Substitutions in a minibinder against an acyl-CoA thioester hydrolase

The target, an acyl-CoA thioester hydrolase from Pseudomonadota, has the sequence: MSVDPRFSWPTRIYWEDTDAGGVVYHARYVAFMERARTEWMRALGYGQERMRCDHGLVFAVRSMSMDFLKPARLDDALAVTATLVQCKRASMVFAQAVHRGDETLLTAQVKIAALDATTFKPRGMDDALHAALKHLEFPESAH

The starting binder, 64 residues long, is: GEVVEIQLSPYARMTIERKEDSVKATFKVDYPDDDIDEEELKEFRKLLHDGLDEWLRKFFRRLR

Folding the sequences together gives this model.
């Protein structure tokens, strides 16, 4: 068994994220997860503008499955994780979760399509980019 | 569990299912074969966000 450090992005809950009762709007989790994936790519040297300008690619959600277990509330400090579980030439699958301490509030799988930045049709990553991301695949680590 | 299926647009749909200890939401987009532009991509993202908030809020409020 390997110890598999997962990427985690810190997120604080503010009033703007919640209803009047201080419970986070469900759509905010989508934004939190997108930020975590964005920062995962940036940490690898692939910021959004670099991907568009230098590689001619943009990434878009093709599907998302979310399991809402417990609500987040005002002033919570959350850890939003992102793990690349599958990388193909024109797509990726991320496993993501939202934690409050050792509590899991949400789990998700997010399927991402790689698209041409100009035509927005599916377009494969070049060999170097694909190899770099492929080496970062971690099988689902929820053992 | 109660299942609700919502067609958000010709290309985007959402399914919400109440499970024993959770609520599961699935969103899927079938991108068209024709070229799409940046504004259409923004529309798909808005459909996810607005649909999720609208439908899950209704779903949870019916429980309270």

The site combines a target strand, running from Ala60 to Phe68, with a helical patch bearing His26, Ala27, Val30, Ala31 and Glu34. The binder's third strand pairs with the target strand through backbone hydrogen bonds from Val23, Ala25, Phe27 and Val29. The binder's helix lies across the patch, and its first turn approaches the target's Phe120 loop.

All structures and effects on binding here come from computer prediction, with no laboratory measurement behind them. Each step is compared with the parent, the best design up to that point.

The first step, D33I+L52F+L56E, leaves predicted affinity flat. In the binder's helix, Phe52 keeps the leucine's contacts and adds target Val30, while Glu56 gives up target Phe68 for hydrogen bonds to His26. Ile33, in the binder's loop, reaches target Arg62 and Pro122. However, binder Asp53 loses its bonds to the target backbone and Asp35 its salt bridge to Lys121, so gains and losses may cancel. The parent stays.

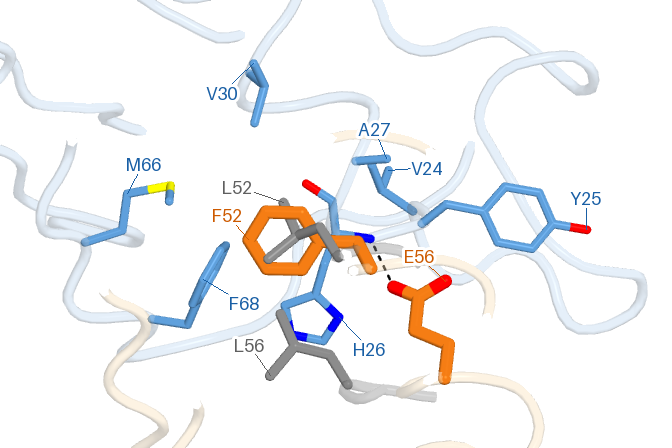
L52F and L56E near target Tyr25, His26, Val30 and Phe68, with old side chains gray, new ones orange and target residues blue. Each close-up shows one of several predicted models, with close polar atoms joined by dashes; the discussion ignores those that don't recur across predictions.

A25D+L48Q gives a large predicted loss of affinity, and the binder can no longer be placed reliably. In the parent, Ala25 pairs with target Met66 and the helix residue Leu48 touches target Val30. Putting a charge and an amide into these greasy surroundings is probably costly, though their shares cannot be separated.

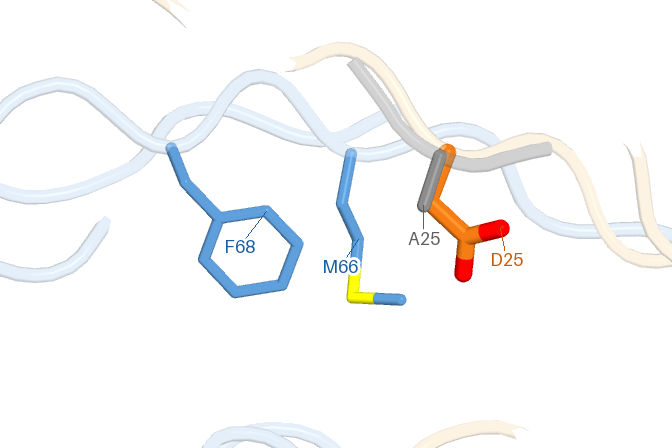
A25D beside target Met66 and Phe68.

With A25N+F27Y present, the binder's hold is expected to loosen greatly, again with no trustworthy structure of the complex. Both positions lie in the pairing strand, opposite target Met66 and Met64. The new amide and hydroxyl may be buried without hydrogen-bond partners.

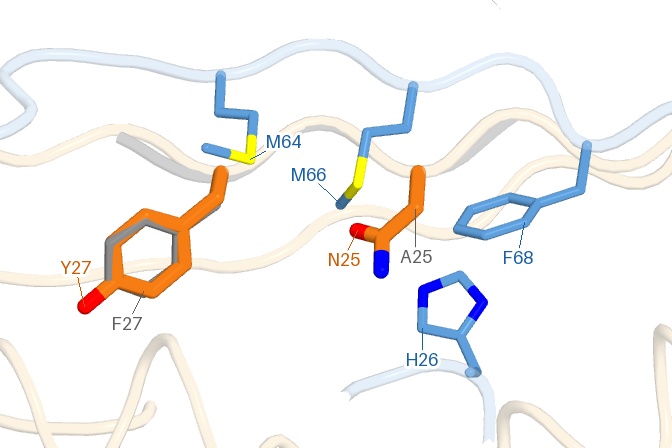
A25N and F27Y near target His26, Met64, Met66 and Phe68.

Under L48Y+L56V, modelled binding is worse. Tyr48 adds target Val61 to its Val30 contact, but the shorter Val56 loses Phe68, and binder Asp53 loses a bond to the His26 backbone. More bulk at one point and less at another may seat the helix poorly.

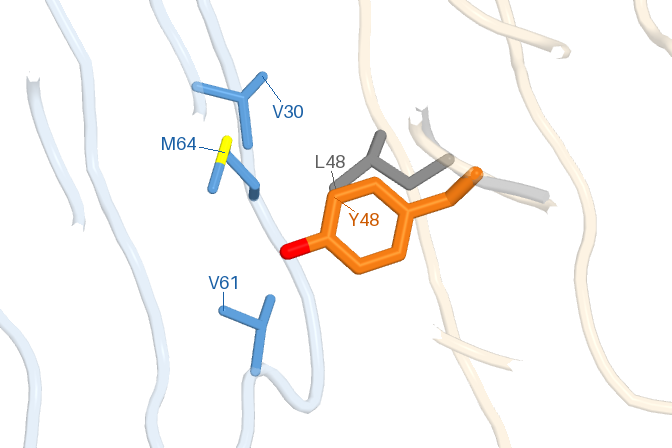
L48Y among target Val30, Val61 and Met64.

For V23S+L52V, predicted affinity goes down. Ser23 preserves the backbone pairing with target Phe68, whereas Val52 keeps no consistent contact where leucine touched His26, Ala27, Met66 and Phe68. The shortened helix side chain is the likelier cause, although it is not tested alone.

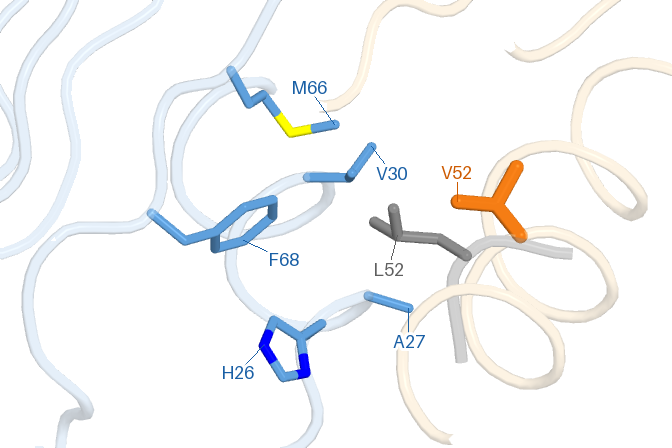
L52V facing target His26, Ala27, Val30, Met66 and Phe68.

Y31F yields predicted parity, and the parent is kept. Removing the hydroxyl from this binder loop residue ends its hydrogen bond and packing with target Val61, while the ring stays against Arg62. That bond appears dispensable.

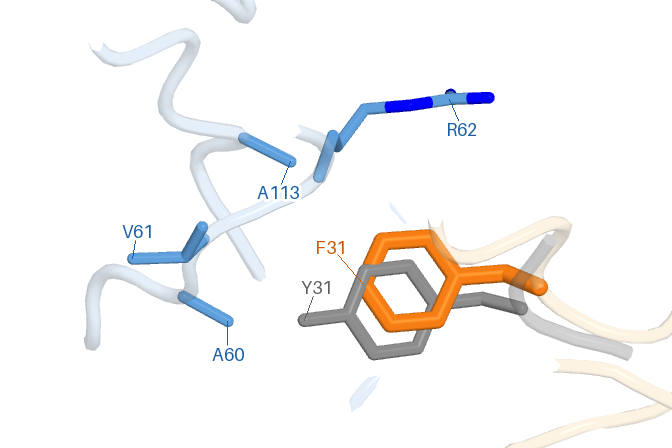
Y31F near target Ala60, Val61 and Arg62.

Once D21I+A25W is introduced, the computed hold loosens. Ile21 remains at the fringe of the site. Trp25 keeps the strand pairing and spreads over target Val30, Met64, Met66 and Phe68, but binder Leu52 loses Met66. The indole may crowd the space between the binder's strand and helix despite its extra contacts.

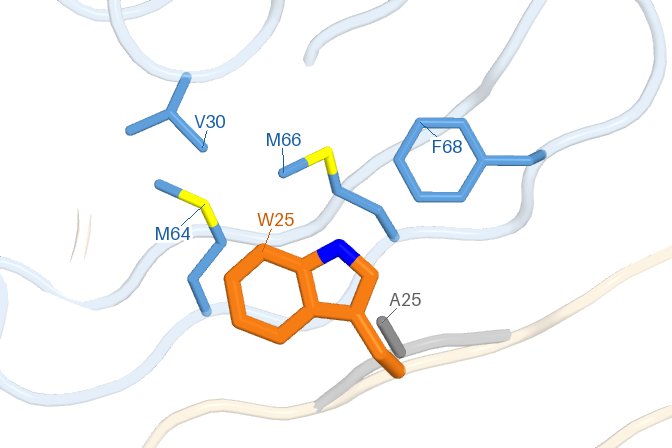
A25W against target Val30, Met64, Met66 and Phe68.

Under K28S+H49R, predicted binding is essentially unaffected. Ser28 meets target Ser63 as the lysine did, and Arg49 on the helix exchanges target Val30 and Ala31 for Ala27. Both positions seem to tolerate another polar residue, but the pair is not carried forward.

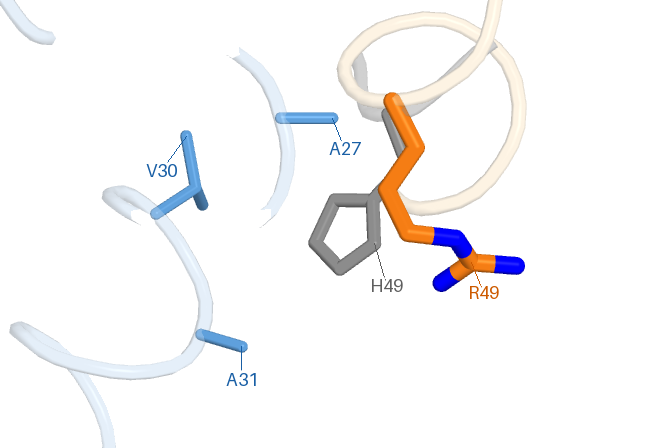
H49R near target Ala27, Val30 and Ala31.

D37V also registers as flat in predicted affinity. Aspartate and valine alike only graze target Phe120, so a hydrophobic side chain here seems to have little to bury against. The parent is unchanged.

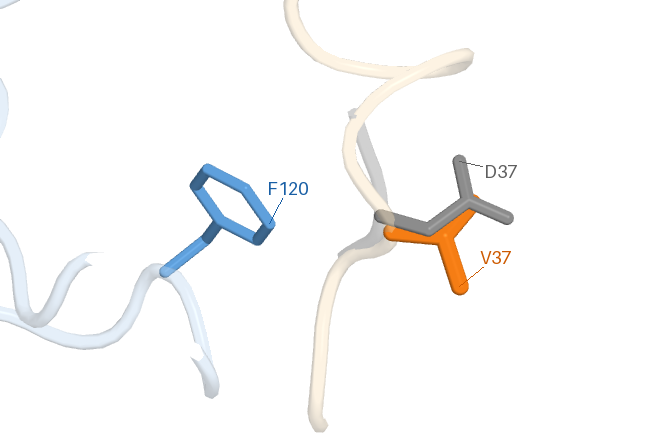
D37V near target Phe120.

A25Y+K28E brings a predicted loss. The binder's new Tyr25 hydrogen-bonds to target His26, while Glu28 still meets Ser63. Binder Leu52 loses Met66, Ser22 loses Leu69, and the Asp35 salt bridge breaks. As with tryptophan, a ring at position 25 may be too large, though the charge reversal could contribute.

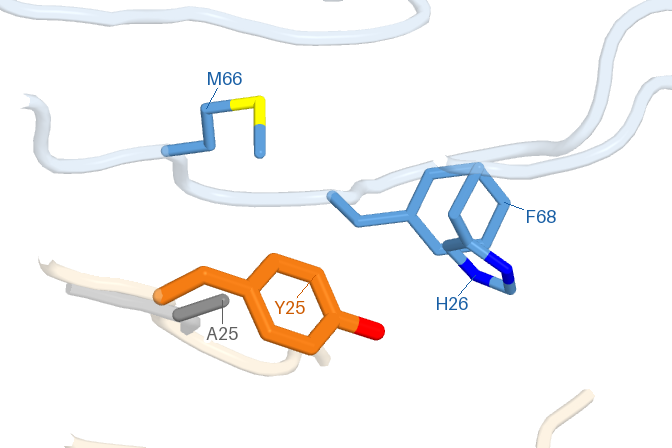
A25Y beside target His26, Met66 and Phe68.

Given K24R+A25V, the hold is predicted to tighten, and this design becomes the parent. Arg24 makes a salt bridge to target Asp67, which the lysine only brushed. Val25 retains the backbone pairing and adds side-chain contact with target Met66 and Phe68. Valine suits a strand and plausibly fills space left by alanine without the bulk of a ring, but either substitution could be responsible.

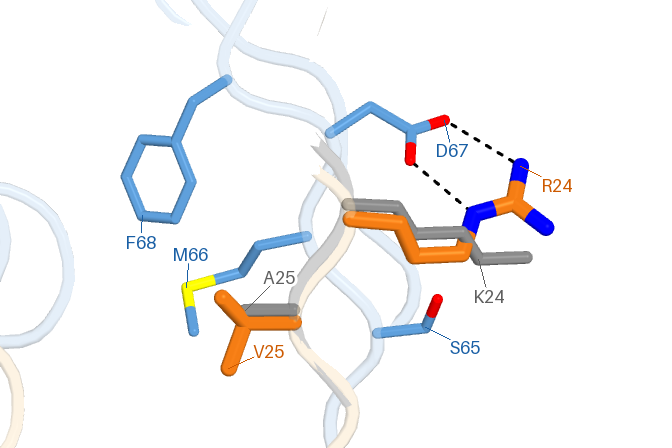
K24R and A25V along target Ser65, Met66, Asp67 and Phe68.

Under R24E+Y31L+E38Y, modelled binding is better, and all three are carried forward. Tyr38, at the start of the binder's helix, covers target Leu115 as well as Phe120, a hydrophobic surface better matched to a ring than to glutamate. Leu31 bonds through its backbone to target Arg62, which also gains a salt bridge from binder Asp33 and contact with Ile36. Glu24 abandons the bridge to target Asp67, so that bridge is evidently not essential, and binder Ser22 now hydrogen-bonds to Asp67. No single substitution can be credited.

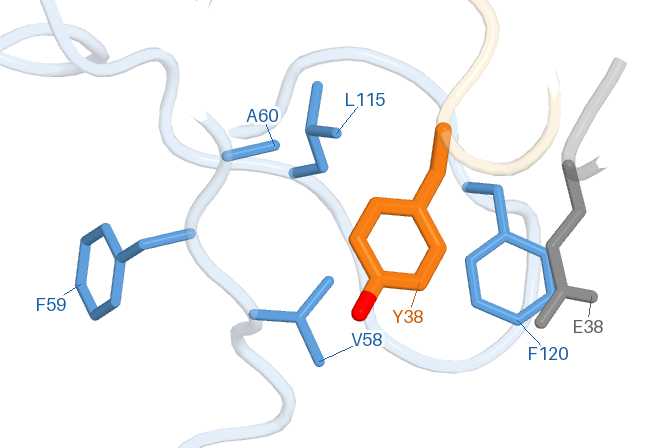
E38Y near target Ala60, Leu115 and Phe120, with the old binder laid onto the new pose.

D53E sends predicted affinity down. The longer side chain on the binder's helix keeps its contacts with target Tyr25 and His26 but loses the hydrogen bond to the Ala27 backbone. Aspartate seems to have the length needed to engage both backbone groups at the start of the target helix, so it stays.

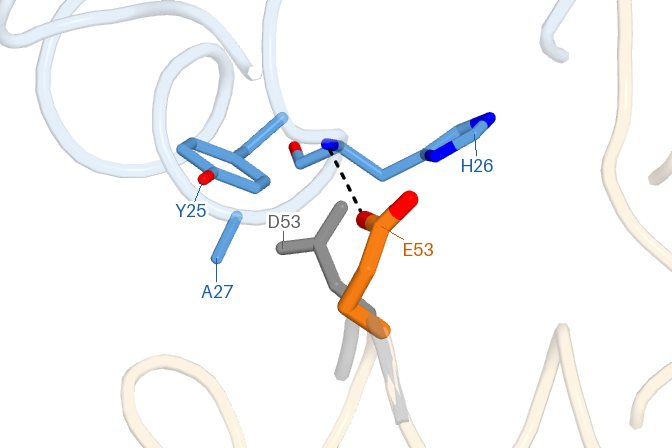
D53E against target Tyr25, His26 and Ala27.

F27M produces a predicted gain and becomes the parent. The backbone pairing with target Met64 is unchanged, and the differences lie nearby: binder Phe44 reaches target Ser63 and His49 bonds to Glu34, while Val25 loses side-chain contact with Met66 and Leu48 leaves Val30. A flexible methionine may let the helix settle better against the target, although its own contacts do not explain the gain.

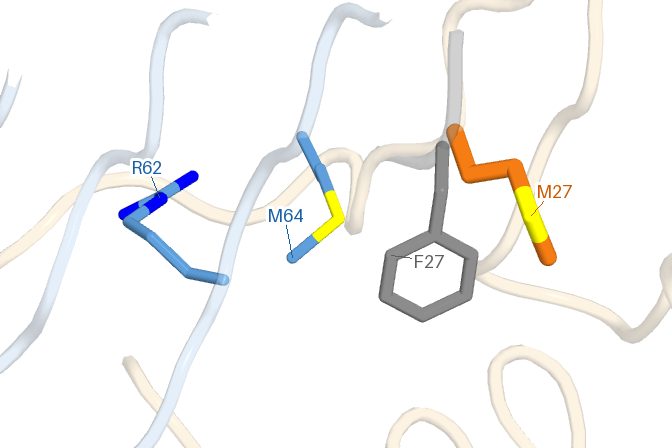
F27M beside target Arg62 and Met64.

With L48F in place, the hold is expected to loosen. Leucine rests against target Val61 and Met64, whereas phenylalanine meets Met66 instead, and binder Phe44 loses Val61 and Ser63. Together with the earlier tyrosine, this suggests that a ring here disturbs the seating of the helix.

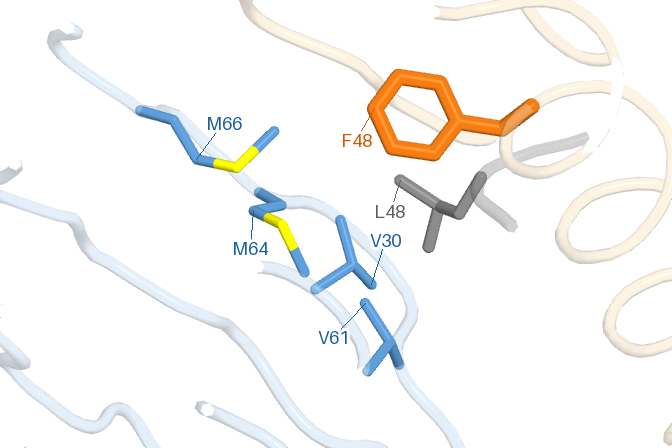
L48F among target Val30, Val61, Met64 and Met66.

Under V29W+H49F, computed binding is worse. Phe49 still touches target Val30 and Ala31 but cannot make histidine's hydrogen bond to Glu34. Trp29 keeps its strand pairing and leans on target Arg62, while binder Leu41 loses Arg62 and Tyr38 loses Leu115. Either the missing bond or crowding by the indole could account for the result.

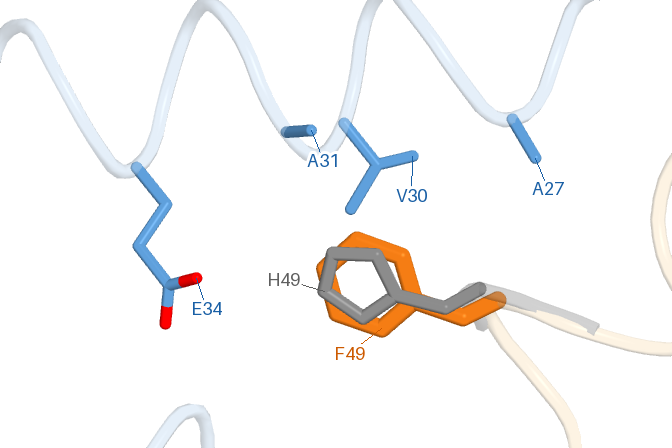
H49F near target Ala27, Val30, Ala31 and Glu34.

For M27F+F60I, predicted affinity falls. Binder position 60 has no lasting target contact with either side chain. With phenylalanine back at 27, binder Phe44 loses target Val61, Arg62 and Ser63, which supports the idea that methionine helps the helix settle. An indirect effect of Ile60 remains possible.

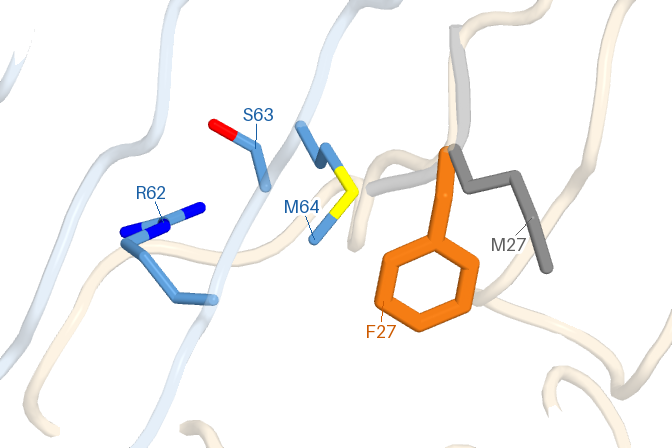
M27F beside target Arg62, Ser63 and Met64.

The best design overall is the parent established by F27M. It differs from the start by K24E+A25V+F27M+Y31L+E38Y, and is predicted to bind far better, with a confidently modelled interface.

Its sequence is: GEVVEIQLSPYARMTIERKEDSVEVTMKVDLPDDDIDYEELKEFRKLLHDGLDEWLRKFFRRLR

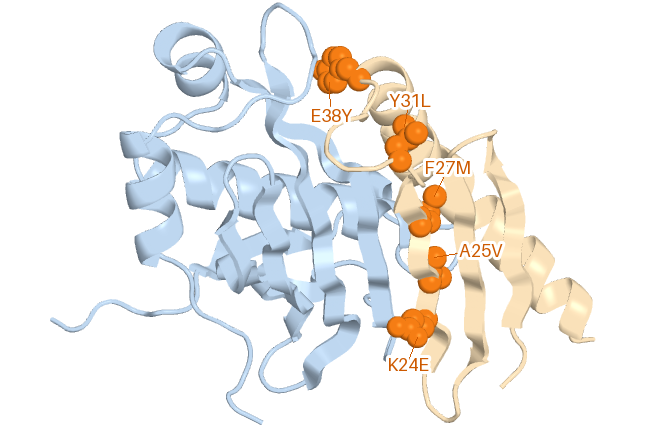
The final complex, with the target pale blue, the binder pale orange and side chains that differ from the start as orange spheres.

The predictions favor a binder that pairs positions 23, 25, 27 and 29 with the target strand from Arg62 to Phe68 and supports that pairing with moderately sized nonpolar side chains. Valine at 25 and methionine at 27 fare best, and every design with a polar or aromatic substitution at 25 ranks lower. On the binder's helix, the models prefer leucine at 48 to rings or glutamine, and position 52 seems to need at least the reach of leucine. The best design also lays Phe44 along the target strand and Tyr38 over target Leu115 and Phe120, although that tyrosine is never tested alone.

Among polar contacts, the clearest predicted preference is for aspartate over glutamate at binder position 53, against the backbone of target His26 and Ala27. Binder Arg45 and His49 engage target Glu34, and Asp33 engages Arg62. Binder positions 24, 28, 31 and 37 look more permissive. The predictions argue against burying polar groups near the target's methionines, and against adding bulk between the binder's strand and helix merely because it touches more of the target.